# Reading mutations in a minibinder against an OmpR/PhoB-type domain

The starting design is a helical minibinder of 91 residues, modelled wrapping around the helices of an OmpR/PhoB-type domain-containing protein from Chloroflexota.

Target: MIVRGRKVVLRPTEYRLLYHLVSNAGRLLTHETLLSKVWGREYRDESHYLRLYITYLRQKLEKDPAHPHYILTERGVGYRFKELADGHK

Starting design: GLSPEEDALLSDAEFVARMTPEEIERPERAAAELAGGEFDEELGENFLEVVLFYLENGDIEAFIRALKAAMNGDLKEVKKIRREAKRKANQ

The two are predicted to dock like this:
């Protein structure tokens, strides 16, 4: 897939992180929760791992990574994938 | 300098820009060791096309299916979902 003139590929850990975010769209997921689910319980305090991979995802998926539309930061707590209109009637 | 509260408010991109190559390598190595299976470049390309379609059109079911298939390394399923998503986009 070519995005913005470059080939874009997701690594396995990027897939896992994105999966948990989208599967819980609209819900706040804490740093500890995401770290535990993606890297494992022993990494639950390694917030810089999560910040790095959130940055990678935004660079690949957001139109403007500096002003994300889908992968949102909840300051001091964690991250939330934007709730979408799916399943709402 | 910034206060501790202001440092905590750095955007993720600003924080990452300050990371050294060594600081970046550690989480990447940890991720590689804990990843469950082989990564296929063709699989990633097909999946990303589904992701971009989802972000434009809001088909979250197709997106969840594609993401799950990609985590399991199921290229055939990802390609199937991609074709279905493209067909819907042309309607």
């Amino acid at each position: 897939m070519i995005v913005r003139g470059r080939k874009v590929v997701l690594r396995p850990t990027e897939y896992r992180l994105l999966y948990h975010l989208v599967s819980n769209a609209g819900r706040l997921l804490t740093h500890e929760t995401l770290l535990s689910k993606v890297w494992g319980r022993e990494y639950r305090d390694e917030s810089h791992y999560l910040r790095l991979y959130i940055t990678y995802l935004r660079q690949k998926l957001e139109k403007d990574p500096a002003h994300p539309h889908y992968i949102l930061t909840e300051r001091g707590v964690g991250y939330r994938f934007k709730e979408l209109a799916d399943g709402h009637k | 300098g910034l206060s501790p509260e202001e440092d905590a408010l750095l955007s993720d991109a600003e924080f990452v820009a300050r990371m050294t190559p060594e600081e970046i390598e550690r989480p990447e190595r940890a991720a590689a060791e804990l990843a469950g299976g082989e990564f296929d470049e063709e699989l990633g390309e097909n999946f990303l096309e589904v992701v971009l379609f989802y972000l434009e059109n809001g088909d979250i079911e197709a997106f969840i299916r594609a993401l799950k298939a990609a985590m399991n390394g199921d290229l055939k399923e990802v390609k199937k979902i991609r074709r279905e998503a493209k067909r819907k986009a042309n309607q």

Binder helices 2 and 3 meet the target around H48, R51 and L52, while helices 4 and 5 cover its N-terminal loop and the helix carrying Y15, Y19 and V22. All structures and effects here come from computation, not from experiment. Each step mutates the baseline, the best design so far.

## 1. F39->L + I60->L

What does F39->L + I60->L do to the interaction with the target?

Nothing notable is predicted, so the baseline stays. Binder F39, in a loop, lies against target V9, L10, R11, P12 and Y15; the smaller leucine keeps only P12 and Y15. On helix 5, position 60 trades target V22 for L84. Both positions remain hydrophobic, which may be why the pair is tolerated.

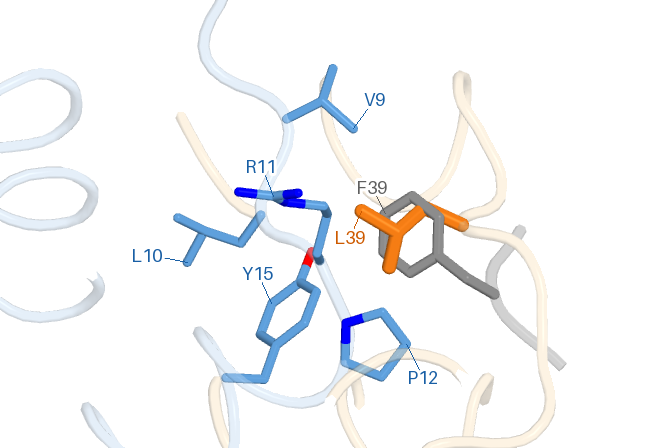
F39->L, with the old side chain gray, the new one orange, and target V9, L10, R11, P12 and Y15 blue. Only one of the repeated predictions is pictured each time, with dashes for its possible hydrogen bonds; only those that persist from model to model count as bonds in the text.

## 2. D7->E + E28->R

What is the predicted effect of D7->E + E28->R on binding?

Positive. Both mutations join the baseline. On helix 1, D7 has no lasting contact, whereas E7 makes a backbone hydrogen bond to target R51. On helix 3, E28 forms a salt bridge with target R11, touches Y53 and hydrogen-bonds to Y56; R28 instead puts a positive charge near R11. That looks unfavorable, so the contacts do not fully explain the gain, and neither mutation can be credited alone.

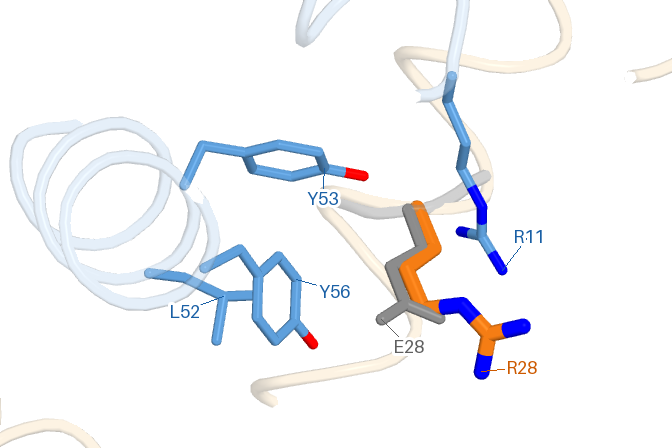
E28->R beside target R11, L52, Y53 and Y56.

## 3. P27->L

Could P27->L cost the binder some of its grip on the target?

Yes, the predicted grip loosens greatly, and the mutation is dropped. P27, on helix 3, rests against target Y49 and L52; with leucine, the binder cannot be placed reliably. Proline's compact, rigid ring may both fit this surface and set the local backbone shape.

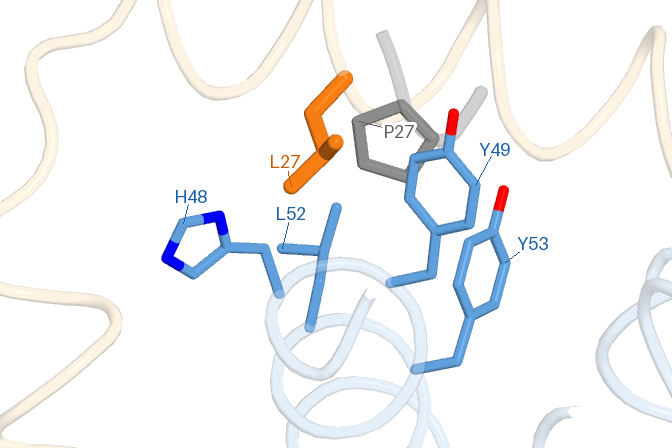
P27->L beside target H48, Y49, L52 and Y53.

## 4. F63->I

True or false: the F63->I variant would outperform the baseline in binding the target.

True, it is predicted to do so by far, and it becomes the baseline. On helix 5, F63 touches target L18 and V22, while I63 touches only V22. The lost contact does not explain the gain, but a less bulky side chain may let the helix settle better.

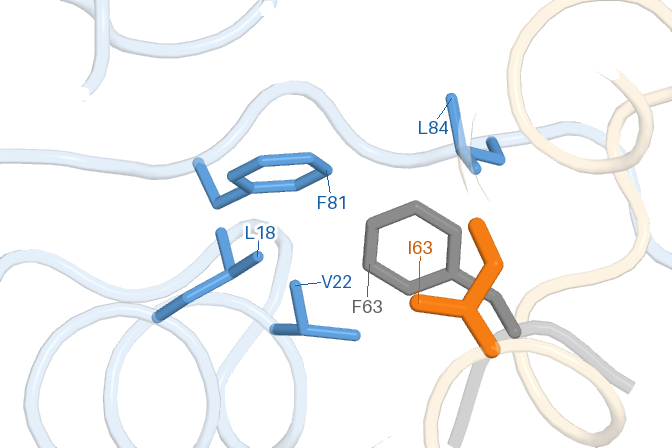
F63->I among target L18, V22, F81 and L84.

## 5. F47->K

What does F47->K do to the interaction with the target?

It loosens the modelled interaction sharply and is not kept. F47, on helix 4, sits against target L10, Y15 and L18. Lysine still reaches the first two, but probably pays heavily for bringing a charge into a hydrophobic patch. Binder E41 also loses its salt bridge to target K7.

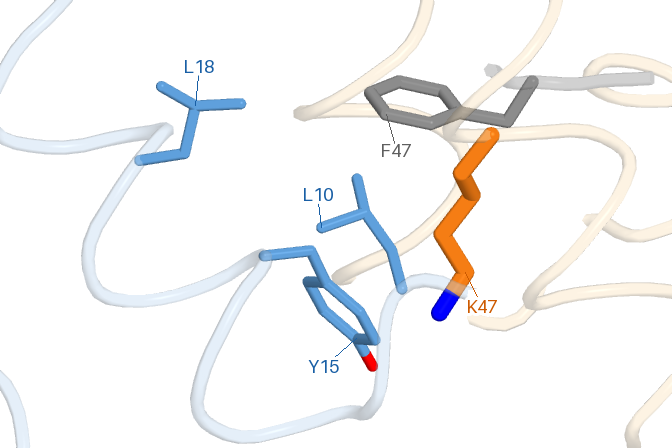
F47->K beside target L10, Y15 and L18.

## 6. D12->V + A13->L

What is the computed effect of D12->V + A13->L on binding?

Negative. The drop is large, and the baseline stands. On helix 2, D12 forms salt bridges with target R51 and R58 and hydrogen bonds with T73 and Y79, while binder A13 only grazes target T55. The variant has no dependable placement. Valine cannot supply that polar network, a likely cause, though the larger residue at 13 may contribute.

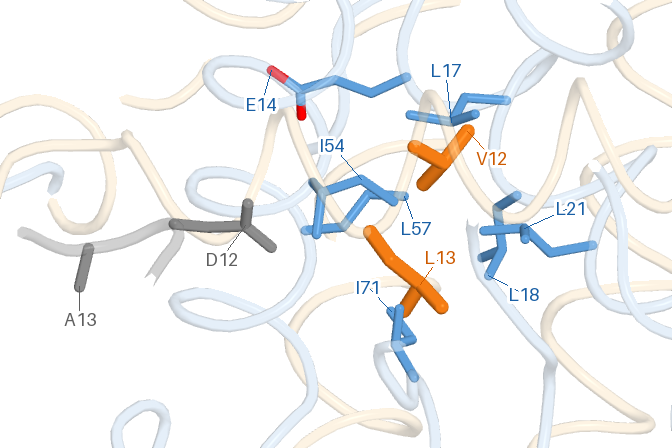
D12->V + A13->L laid onto the earlier design's pose, with target E14, L17, L18, L21, I54, L57 and I71.

## 7. L52->I

Could L52->I cost the binder some of its grip?

No, the predicted grip stays about as before, and the baseline is unchanged. Binder L52, on helix 4, leans on target L61; isoleucine merely brushes target K60, and binder E45 loses its salt bridge to target K7. Neither lost contact appears essential.

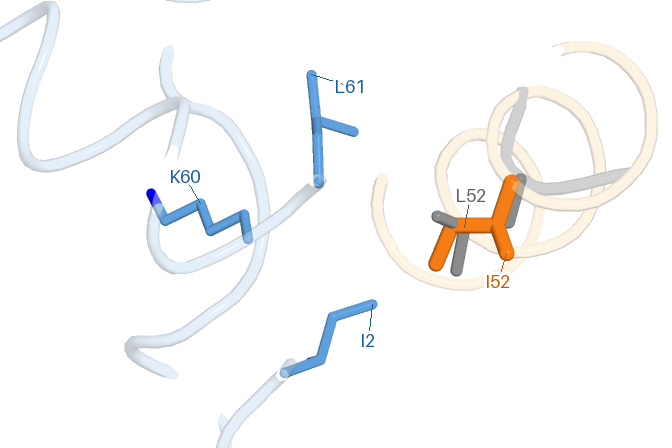
L52->I near target I2, K60 and L61.

## 8. M19->V + I63->V

True or false: M19->V + I63->V would outperform the baseline in binding.

False, it is predicted to underperform badly and is set aside. Binder M19, in a loop, spans target H48 and L52, but valine reaches only L52. Position 63 still touches target V22. Elsewhere, binder D12 loses its contacts with target T73 and Y79. Shortening residue 19 may shift that side of the interface, although neither mutation is tested alone.

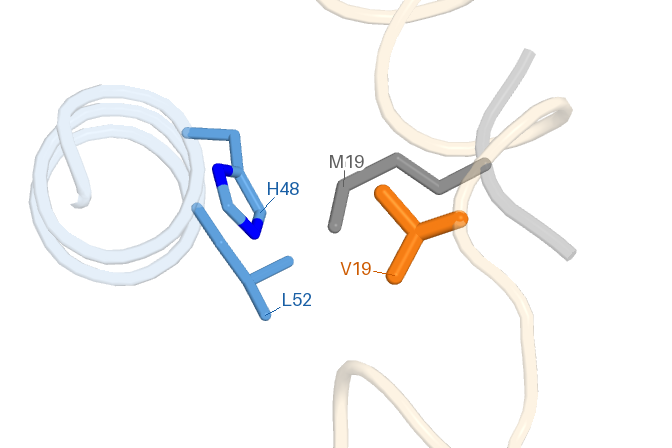
M19->V beside target H48 and L52.

## 9. L48->M + M71->Y

What does L48->M + M71->Y do to the interaction?

It loosens the predicted interaction, so the baseline remains. On helix 4, position 48 extends its reach from target V8 to V9 and L10 as well. On helix 5, M71 lies across target Y15, R16 and Y19, whereas tyrosine keeps only R16. Losing the two aromatic partners may outweigh the added packing.

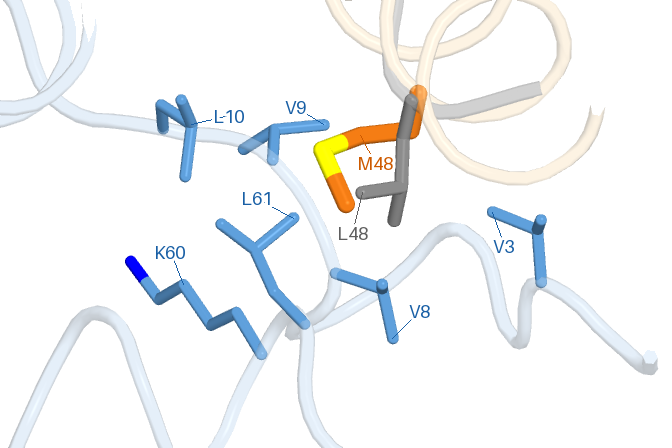
L48->M among target V3, V8, V9, L10, K60 and L61.

## 10. M71->Q

What is the expected effect of M71->Q on binding?

Negative. Methionine stays. Glutamine has a similar length, yet gives up target Y15 and R16 and only skims Y19. Its polar amide probably suits these aromatic rings less well than methionine's nonpolar, sulfur-containing chain.

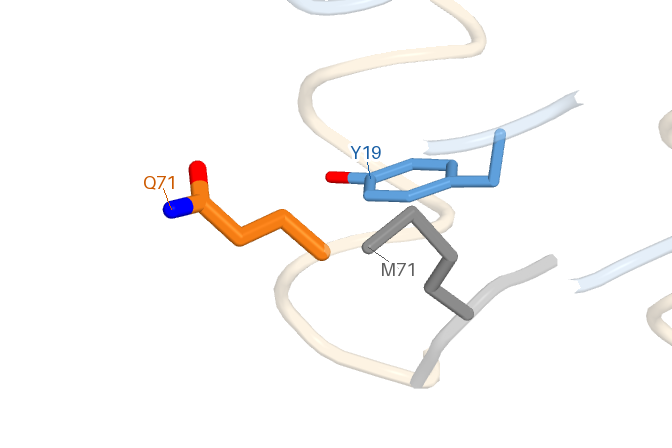
M71->Q beside target Y19, with the old binder laid onto the new pose.

## 11. M71->W

Could M71->W cost the binder some of its grip?

Yes, the modelled grip loosens a great deal, and the baseline is retained. Tryptophan keeps target R16 and Y19 but misses Y15, as tyrosine and glutamine do. Hydrophobicity alone seems insufficient: flexible methionine may fit where a rigid ring cannot.

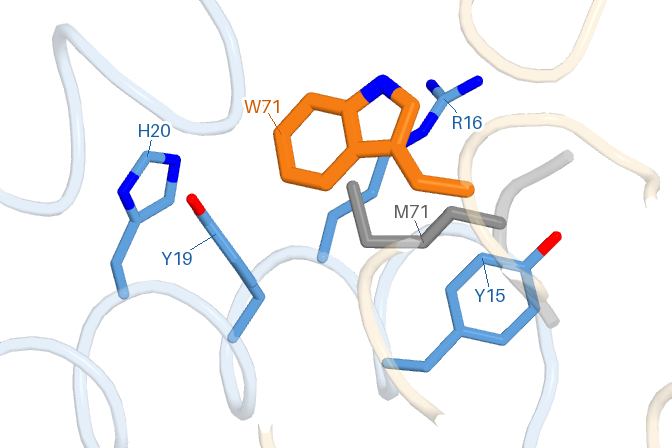
M71->W beside target Y15, R16, Y19 and H20.

## 12. I63->T

True or false: I63->T would outperform the baseline in binding.

False, the two are predicted roughly to tie, and isoleucine stays. I63 rests on target V22, which threonine hardly reaches, while other contacts come and go across the interface. Together with step 4, this suggests that avoiding bulk matters more here than close hydrophobic packing.

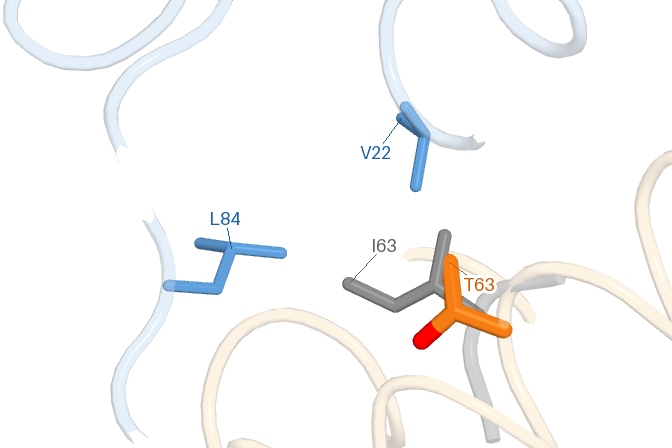
I63->T near target V22 and L84.

## 13. L48->Y + E56->W

What does L48->Y + E56->W do to the interaction?

It loosens the computed interaction, and neither helix 4 mutation is kept. Where leucine touches target V8, tyrosine adds M1, L10 and K60, including a hydrogen bond to the K60 backbone. Binder W56 presses on target K63 and Y70, which E56 only grazes. The added contacts do not explain the decline; two large rings may be hard to accommodate.

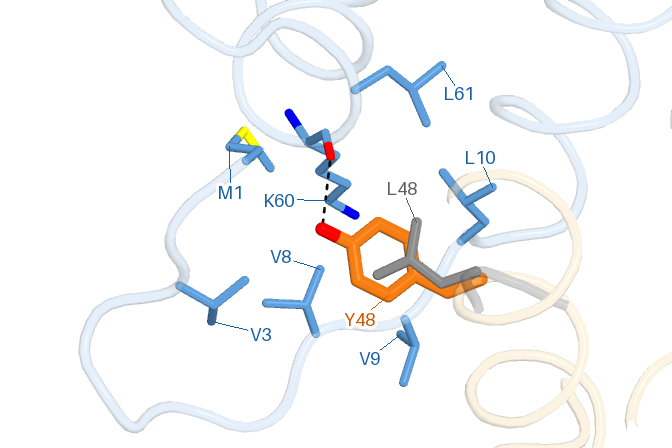
L48->Y among target M1, V3, V8, V9, L10, K60 and L61.

## 14. L48->Q + V51->T

What is the predicted effect of L48->Q + V51->T on binding?

Negative. The baseline holds. Position 48 exchanges packing against target V8 for hydrogen bonds to the backbone of target L10 and K60. A turn along helix 4, V51 lightly touches target L61, and threonine brushes L18 too. Both mutations add polarity in a largely hydrophobic area, where the new bonds may not repay the cost of shedding water.

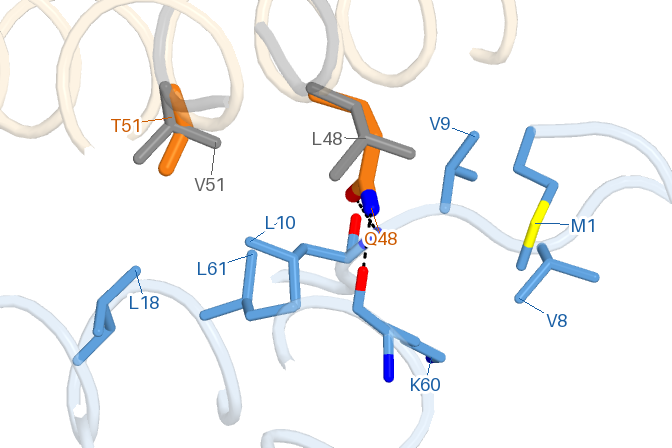
L48->Q + V51->T among target M1, V8, V9, L10, L18, K60 and L61.

## 15. F47->L

Could F47->L cost the binder some of its grip?

No, the predicted grip tightens, and L47 enters the baseline. Like lysine in step 5, leucine keeps target L10 and Y15 and loses L18, so its nonpolar character probably separates the two outcomes. Binder F39 gains contact with target L10, binder L43 meets target Y15, and binder G44 forms a backbone-to-backbone hydrogen bond with target L10. Removing the ring may let helix 4 sit closer.

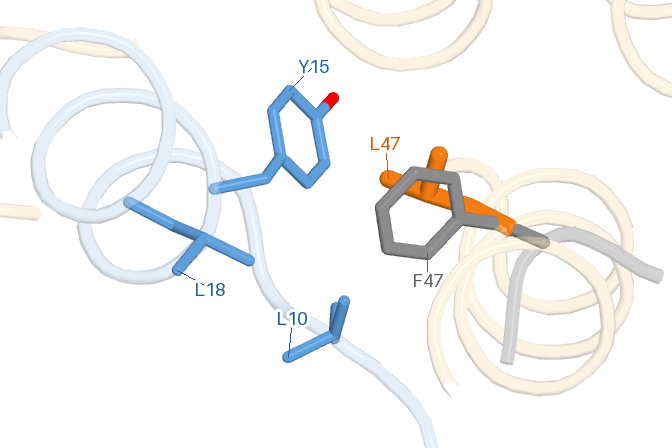
F47->L beside target L10, Y15 and L18.

## 16. F39->Y

True or false: F39->Y would outperform the baseline in binding.

False, a near tie is predicted, so F39 stays. Tyrosine preserves contact with target V9, R11 and P12 and gives up L10. As in step 1, this loop position seems to accept some variation.

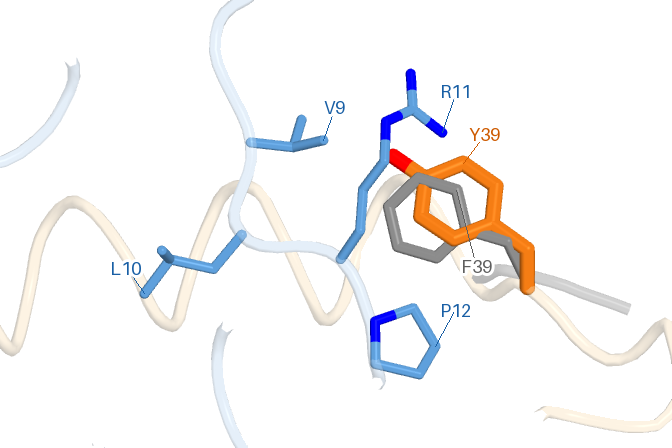
F39->Y beside target V9, L10, R11 and P12.

## 17. A8->P + L55->V

What does A8->P + L55->V do to the interaction?

Nothing notable; the predicted interaction holds, as does the baseline. On helix 1, A8 skims target R51 and R75, while proline makes a backbone hydrogen bond to R75. On helix 4, shortening L55 keeps packing against target Y70 but loses L61, F81 and a backbone hydrogen bond to Y70. The effects may cancel, or both may be small.

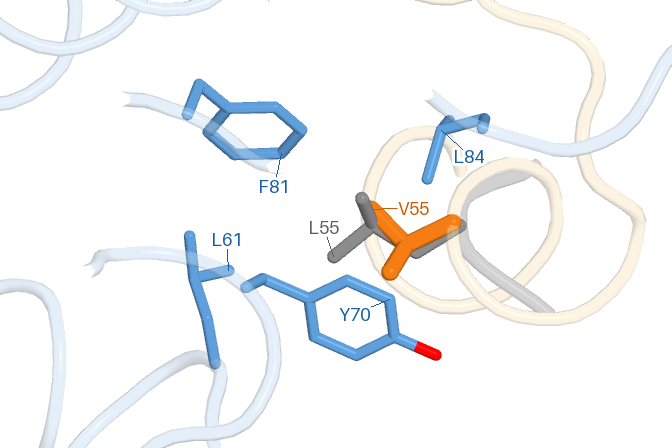
L55->V among target L61, Y70, F81 and L84.

## The best design and what the target wants

The best design comes from step 15. It carries D7->E + E28->R + F47->L + F63->I and is predicted to bind far better than the start, with a confidently modelled interface.

Final design: GLSPEEEALLSDAEFVARMTPEEIERPRRAAAELAGGEFDEELGENLLEVVLFYLENGDIEAIIRALKAAMNGDLKEVKKIRREAKRKANQ

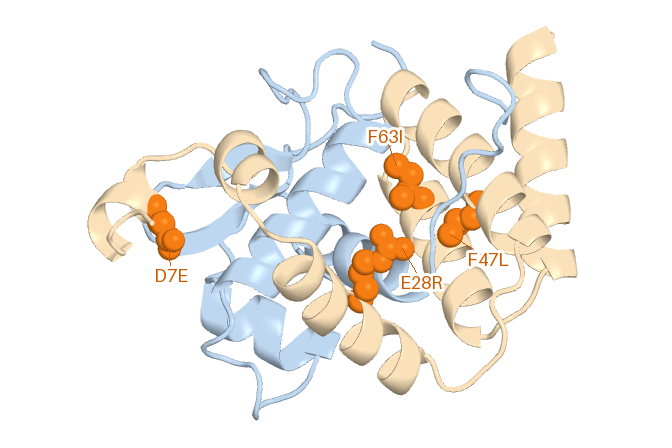
The final complex, with the target pale blue, the binder pale orange and side chains that differ from the start as orange spheres.

On one side of the interface, the predictions favor keeping the binder's acidic D12 against target R51 and R58, long M19 across target H48 and L52, and compact P27 against target Y49 and L52. Of these, only P27 is tested alone.

On the other side, they favor leucine at binder position 47 against target L10 and Y15, a modest side chain such as isoleucine or threonine at 63 near target V22, and flexible methionine at 71 across target Y15, R16 and Y19. Binder positions 39 and 52 tolerate conservative changes.

The predictions disfavor lysine at 47, phenylalanine at 63, and an amide or large ring at 71. Leucine is the safer choice at 48, though every replacement there comes with a second mutation. Overall, they favor side chains of suitable size and polarity over those that simply touch more of the target.